The target is the anti-sigma F factor antagonist of a Clostridiales bacterium: MGIYRVEEAVDLLTDNKRKGDILIVGLSGELDHHHSAEVRDALDRLLDDPSIRHMILNLRHLHFMDSSGIGVFMGRYKTIHKRGGQFSIANINSQLARILEMSGLYRILKVYDTVEQAIDGIRGESE

The starting binder is a 120-residue nanobody: QVQLVESGGGLVQAGGSLRLSCAASGSIDDILWMGWYRQAPGKQRELVAAIYFNGRLEYGDFVKGRFTISRGNAKNTVYLQMNSLSVEDTAVYYCAALILFGDKYVEPYWGQGTQVTVSS

Backbone model:
Amino acid sequence: MGIYRVEEAVDLLTDNKRKGDILIVGLSGELDHHHSAEVRDALDRLLDDPSIRHMILNLRHLHFMDSSGIGVFMGRYKTIHKRGGQFSIANINSQLARILEMSGLYRILKVYDTVEQAIDGIRGESE
Amino acid sequence: QVQLVESGGGLVQAGGSLRLSCAASGSIDDILWMGWYRQAPGKQRELVAAIYFNGRLEYGDFVKGRFTISRGNAKNTVYLQMNSLSVEDTAVYYCAALILFGDKYVEPYWGQGTQVTVSS
Repeated sequence: MGIYRVEEAVDLLTDNKRKGDILIVGLSGELDHHHSAEVRDALDRLLDDPSIRHMILNLRHLHFMDSSGIGVFMGRYKTIHKRGGQFSIANINSQLARILEMSGLYRILKVYDTVEQAIDGIRGESE
Repeated sequence: QVQLVESGGGLVQAGGSLRLSCAASGSIDDILWMGWYRQAPGKQRELVAAIYFNGRLEYGDFVKGRFTISRGNAKNTVYLQMNSLSVEDTAVYYCAALILFGDKYVEPYWGQGTQVTVSS
């Protein structure tokens, strides 16, 4: 195959769910320099509510990301961290796991197999 | 431009100690982590130590308690105290950092490296 294909669209936010002070947001498609500003703006609009203390990103359908995508994650991490909350990601594939490993971000980001485990992680630490 | 500058390398006898320093300069928003990698000839670059913005520390397995990373009083400075050095620690030591710009993207930075040579 000699032609690189670019994903036509990113479903920026899927399955938005509020569980008390926890915001759960699904991301799908590709999170790269073409799409990162759109995703960043959408997440910031959701986080405009100061009662949201924790955030979980469900990445089950996210196929690819680059340094701009990492920037989106880390920017929202800082927002949640300032609120004293936990920023978590769930359902990453092996490609995304390698990106996090190579960037050293596994030591900063809480990564769970499932959204339910991420919720349990937040509630267990809050007691 | 961000620049990382290492110092403190040199020649030391086995069993001795060295202290490396690294200062980051330039327009720096947030350092997500800063630390040290090393590379001996013919080998891959490997993590020595890192300190993360949340205070967590990480060391390579070969360190075995001999090295300590710490922040300096000066802004954006880290130190690596290396004790009980052996010939196997001979390498070029690189300062490295991952920096977040404007809450938009990350960029890795590397210093030019400082040679550490341990003689038996």

The site is mostly helical, taking in target R40, much of S67 to K78, and S103 to I108. All three binder loops, CDR1 to CDR3, reach it. Numbering is sequential along each chain and follows no antibody scheme. Every structure and binding outcome here is computed rather than measured. Each step mutates the parent, meaning the best design so far.

## Step 1: L100V/Y105R

Problem: In CDR3, L100 rests on target G71 and M74, while Y105 grazes target S67, S68 and G71. What would you anticipate from L100V/Y105R?

Solution: A predicted decline, with no reliable pose to inspect. Valine may be too short to reach the helix, but either mutation could be responsible.

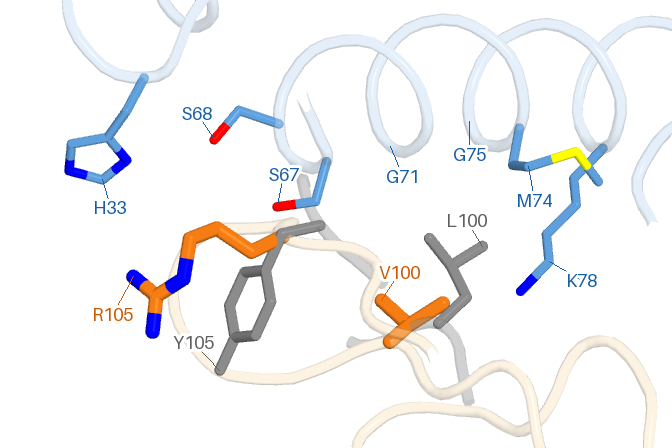
L100V/Y105R is shown near target S67, G71 and M74, with old side chains gray, new ones orange and target residues blue. In every panel, a dashed line is a polar contact in that particular model; the text counts only contacts that most of the models share.

## Step 2: N54K/K104Y

Problem: N54 in CDR2 brushes target Y77, R107 and I108, and K104 in CDR3 lies against target R40, another positive charge. Does N54K/K104Y tighten or loosen binding?

Solution: Loosened, by the look of the prediction. The model settles on no clear arrangement, so we cannot tell which mutation does the harm.

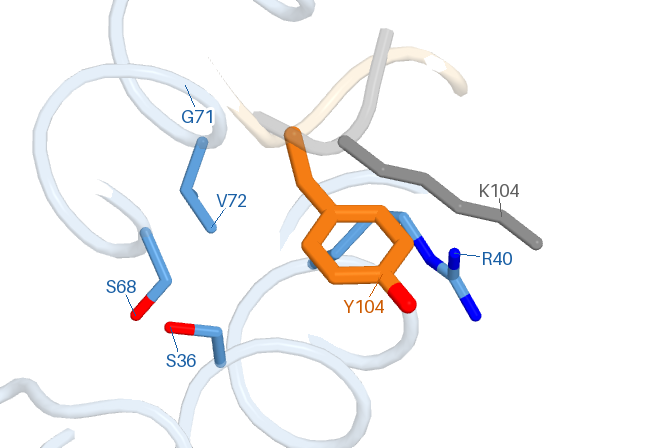
K104Y is shown near target R40, S68 and V72.

## Step 3: W33S/Y105N

Problem: W33 in CDR1 hydrogen-bonds to the backbone of target S103, and binder Y105 skims the site. What do you expect of W33S/Y105N relative to the parent?

Solution: Binding is predicted to be impaired, and the pose is uncertain. Serine probably cannot reach the backbone as tryptophan does, though Y105N may also contribute.

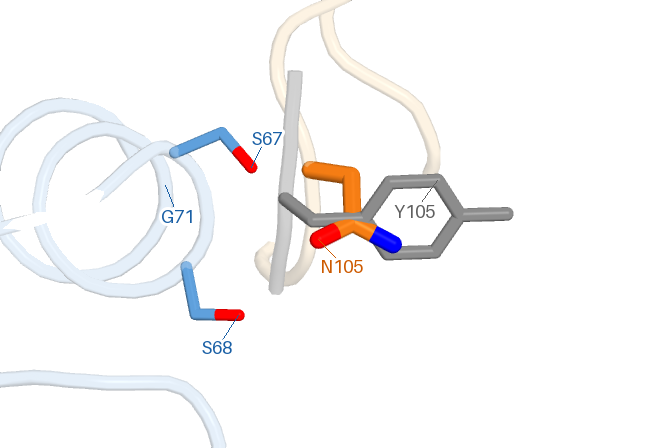
Y105N is shown beside target S67, S68 and G71.

## Step 4: P108E

Problem: P108 in the binder's CDR3 makes no lasting contact with the target. Is P108E predicted to be the better binder?

Solution: Yes, predicted far better, and it becomes the parent. The glutamate makes no lasting contact either, but binder N54 gains a hydrogen bond to the backbone of target R107. Removing a rigid proline may let the loops settle differently, although the contacts hardly explain so large a gain.

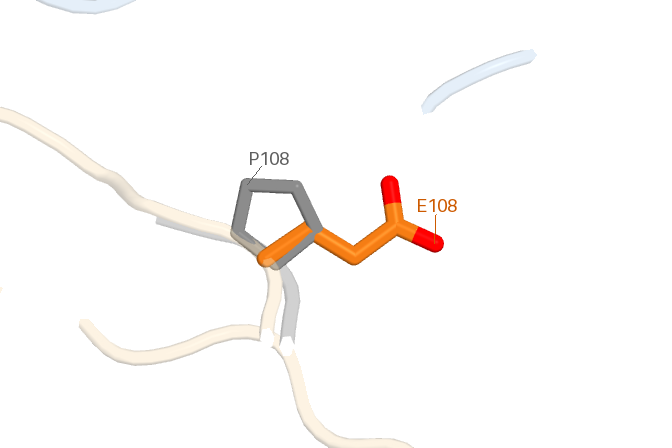
P108E is shown with no target residue close enough to draw.

## Step 5: Y52I/F53D

Problem: In CDR2, Y52 leans on target R107 and I108, and F53 on target Y77 and K78. Can we order Y52I/F53D without worrying about losing binding?

Solution: No, predicted binding drops. I52 keeps only target R107, D53 hydrogen-bonds to target Y77, and binder Y37 gains a hydrogen bond to R107. Binder N54 loses its backbone bond, and binder D103 its packing against target K78. The new polar contacts apparently fail to repay these losses.

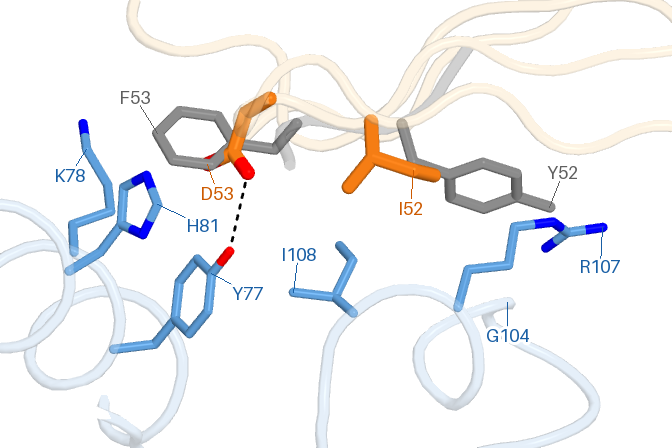
Y52I/F53D is shown with target Y77, K78, R107 and I108.

## Step 6: L100S

Problem: In this parent, L100 nestles against target G71, M74 and K78. Would L100S strengthen the binder's grip?

Solution: No, the modelled grip is far weaker, and no dependable pose emerges. Glycine leaves a hollow on a helix surface that leucine can fill, and a small, polar serine probably leaves it empty.

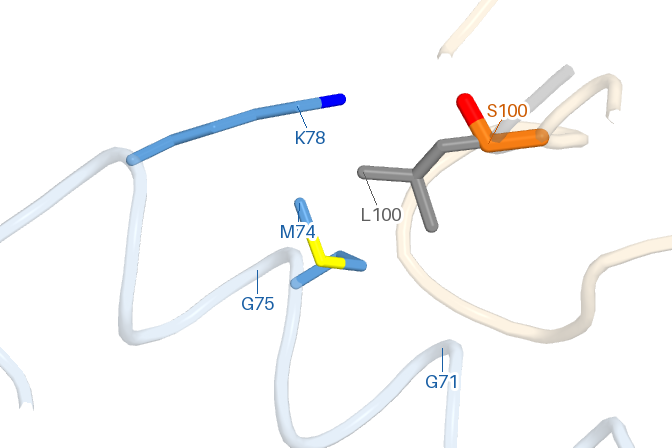
L100S is shown facing target G71, M74, G75 and K78.

## Step 7: Y52I

Problem: Binder Y52 spans target R107 and I108. If you try Y52I alone, what do you anticipate?

Solution: A decline in predicted binding. As in step 5, I52 misses target I108, and binder Y37 gains a bond to target R107 while binder N54 loses one. Binder D30 also stops packing against target K78. Y52I is therefore costly without F53D, perhaps because the broad ring helps seat CDR2.

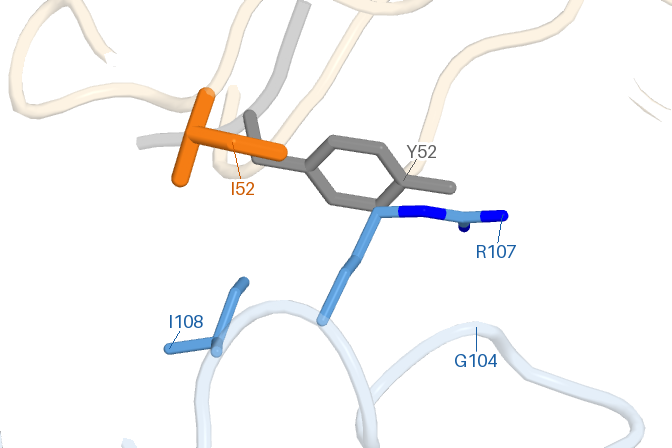
Y52I is shown beside target G104, R107 and I108.

## Step 8: K104R

Problem: Binder K104 touches target R40 despite their like charges. With K104R, is binding tightened or loosened?

Solution: Seemingly neither, in the prediction, so the parent stays. R104 still lies against target R40, and one long, positive side chain appears to serve about as well as the other.

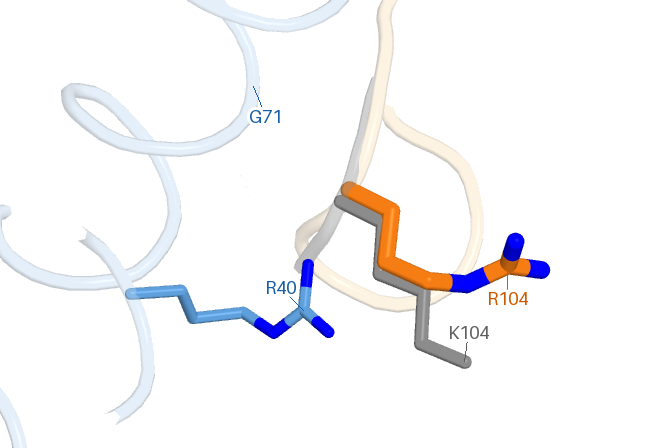
K104R is shown with target R40 and G71.

## Step 9: L98F

Problem: L98 in CDR3 meets target L105, leucine against leucine. How do you expect L98F to compare with the parent?

Solution: Expected binding is severely impaired, and the binder cannot be placed reliably. Phenylalanine is also hydrophobic, so the likely trouble is a rigid ring too bulky for the space.

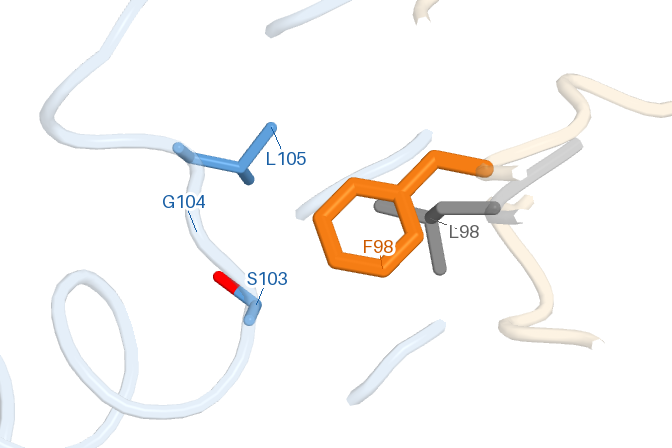
L98F is shown near target S103, G104 and L105.

## Step 10: R56N/E58S

Problem: In CDR2, R56 hydrogen-bonds to the backbone of target R107, while E58 lies against that arginine and forms a salt bridge with it. Is R56N/E58S predicted to bind better?

Solution: Yes, predicted better, and both mutations are carried forward. N56 keeps the backbone bond, S58 hydrogen-bonds to target R107, and binder F53 now reaches target H81. Removing a positive charge near R107 may outweigh the lost salt bridge, but neither mutation is tested alone.

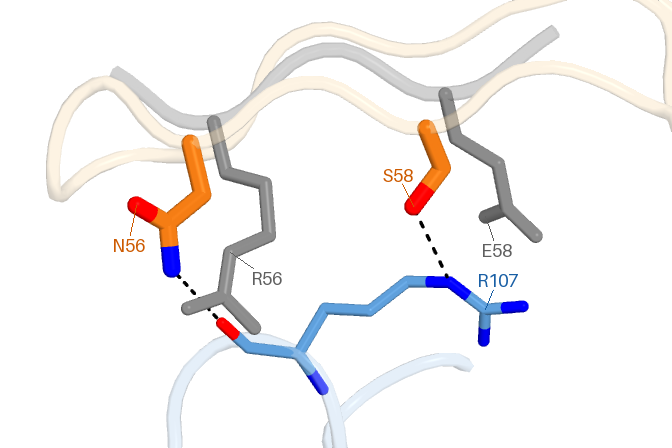
R56N/E58S is shown around target R107.

## Step 11: S58K/K104E

Problem: Binder S58 hydrogen-bonds to target R107, and binder K104 still adjoins target R40. Can we order S58K/K104E without risking binding?

Solution: No, binding is predicted to drop. E104 forms a salt bridge with target R40, but K58 gives up the hydrogen bond and brings a positive charge against target R107. That repulsion plausibly outweighs any benefit from the bridge.

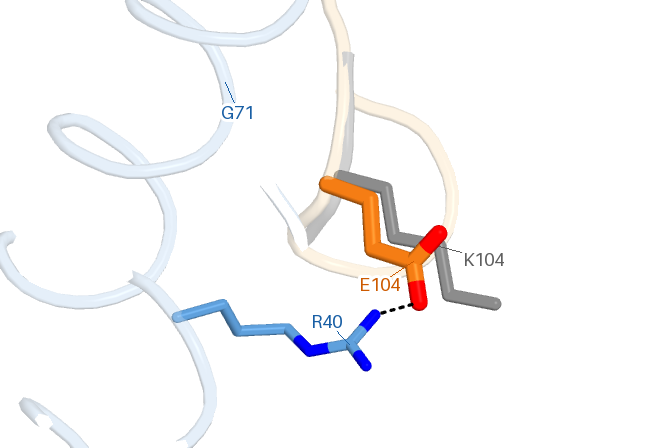
K104E is shown with target R40 and G71.

## Step 12: L32H/D103E

Problem: L32 in CDR1 touches target M74. D103 in CDR3 sits against target G75 and K78, with a salt bridge to K78 and a backbone hydrogen bond to target R76. Would L32H/D103E strengthen the grip?

Solution: No, the computed grip weakens greatly, leaving no trustworthy pose. Histidine may be too polar beside methionine, or glutamate too long for the aspartate's contacts.

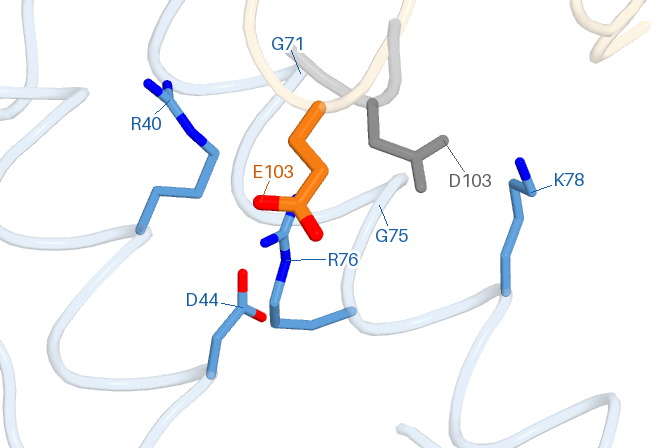
D103E, laid onto the parent's pose, is shown near target G75, R76 and K78.

## Step 13: L100F

Problem: Binder L100 covers target G71, M74 and K78. What outcome would you anticipate from L100F?

Solution: A steep predicted decline. F100 keeps those contacts and adds target G75, but binder D30 and F53 lose their packing against target K78, and F53 also leaves target H81. Binder D103 gains a salt bridge to target R76 while nearing the like-charged target D44. The ring seems to fit only by displacing its neighbors.

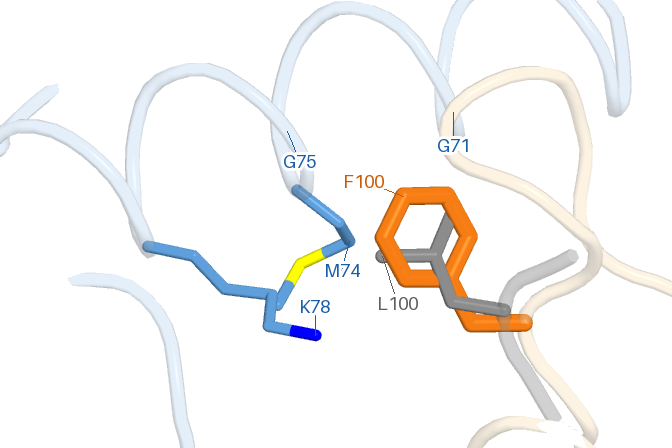
L100F is shown against target G71, M74, G75 and K78.

## Step 14: L32Y/N54L

Problem: Binder L32 contacts target M74, while binder N54 bonds to the backbone of target R107 and touches target I108. Does L32Y/N54L tighten or loosen binding?

Solution: Greatly loosened, according to the model, which finds no convincing pose. Tyrosine may crowd the methionine, and leucine's side chain cannot make asparagine's hydrogen bond. Either could account for the loss.

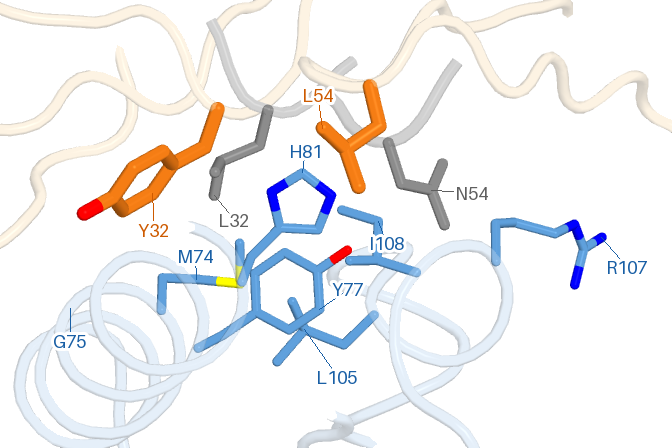
L32Y/N54L is shown with target M74, Y77, R107 and I108.

## Step 15: F53I

Problem: Binder F53 lies across target Y77, K78 and H81. What is the expected outcome of F53I relative to the parent?

Solution: Predicted binding improves, and this variant becomes the parent. I53 trades those contacts for target I108, and binder L100 no longer touches target K78. A compact aliphatic contact may suit CDR2 better, though the contacts alone do not settle why.

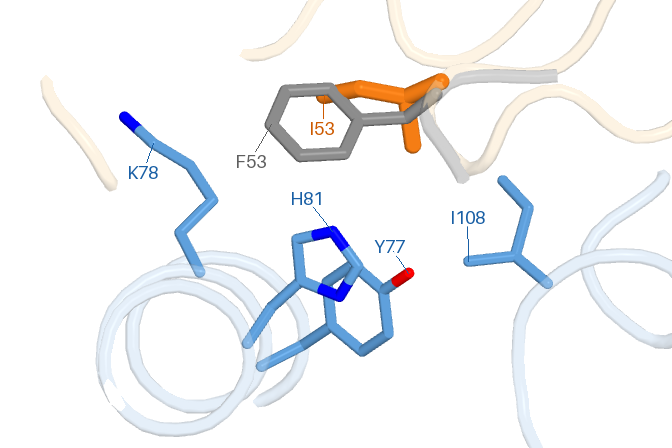
F53I is shown among target Y77, K78, H81 and I108.

## Step 16: N54W

Problem: Binder N54 hydrogen-bonds to the backbone of target R107. Is N54W predicted to be the better binder?

Solution: No, predicted worse. W54 lies against target Y77 and H81 and hydrogen-bonds to Y77, but the backbone bond is gone. That bond seems to be worth more than the added aromatic surface.

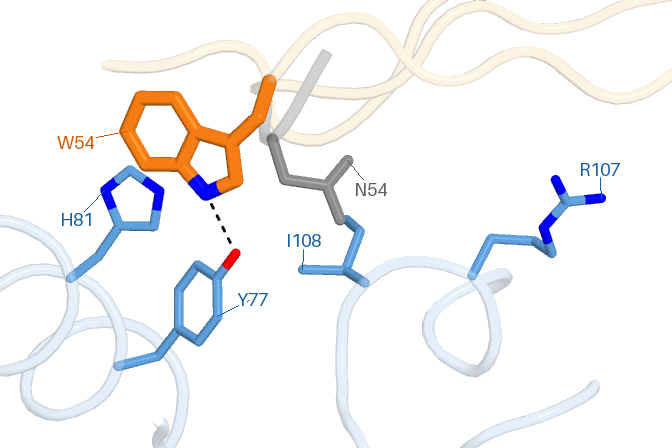
N54W is shown with target Y77, H81, R107 and I108.

## What the target wants

The best design carries F53I/R56N/E58S/P108E and is predicted to bind far better than the start, with a confidently modelled interface: QVQLVESGGGLVQAGGSLRLSCAASGSIDDILWMGWYRQAPGKQRELVAAIYINGNLSYGDFVKGRFTISRGNAKNTVYLQMNSLSVEDTAVYYCAALILFGDKYVEEYWGQGTQVTVSS

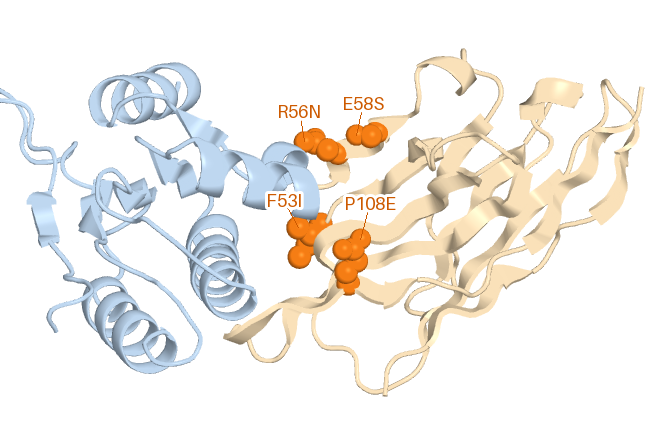
The whole final complex is shown with the target pale blue, the binder pale orange and side chains that differ from the start as orange spheres.

The predictions favor medium-sized aliphatic side chains at the hydrophobic center: binder L100 on target G71 and M74, binder L98 on target L105, and binder I53 on target I108. Binder L32 on target M74 probably belongs with them, though it is only mutated in pairs. At binder position 52, tyrosine is preferred to isoleucine.

Around target R107, they favor small, neutral hydrogen-bonding residues, namely binder N54, N56 and S58. Binder W33 bonds to the backbone of target S103, and binder D30 and D103 pair with target K78, though none of these is tested alone. Binder position 104 accepts lysine or arginine, and position 108 strongly prefers glutamate to proline despite making no steady contact.

The predictions argue against rings at binder positions 98 and 100, serine at 100, tryptophan at 54 and, less certainly, a positive charge at 58. They favor a close fit at the center and intact hydrogen bonds to target R107 over added bulk.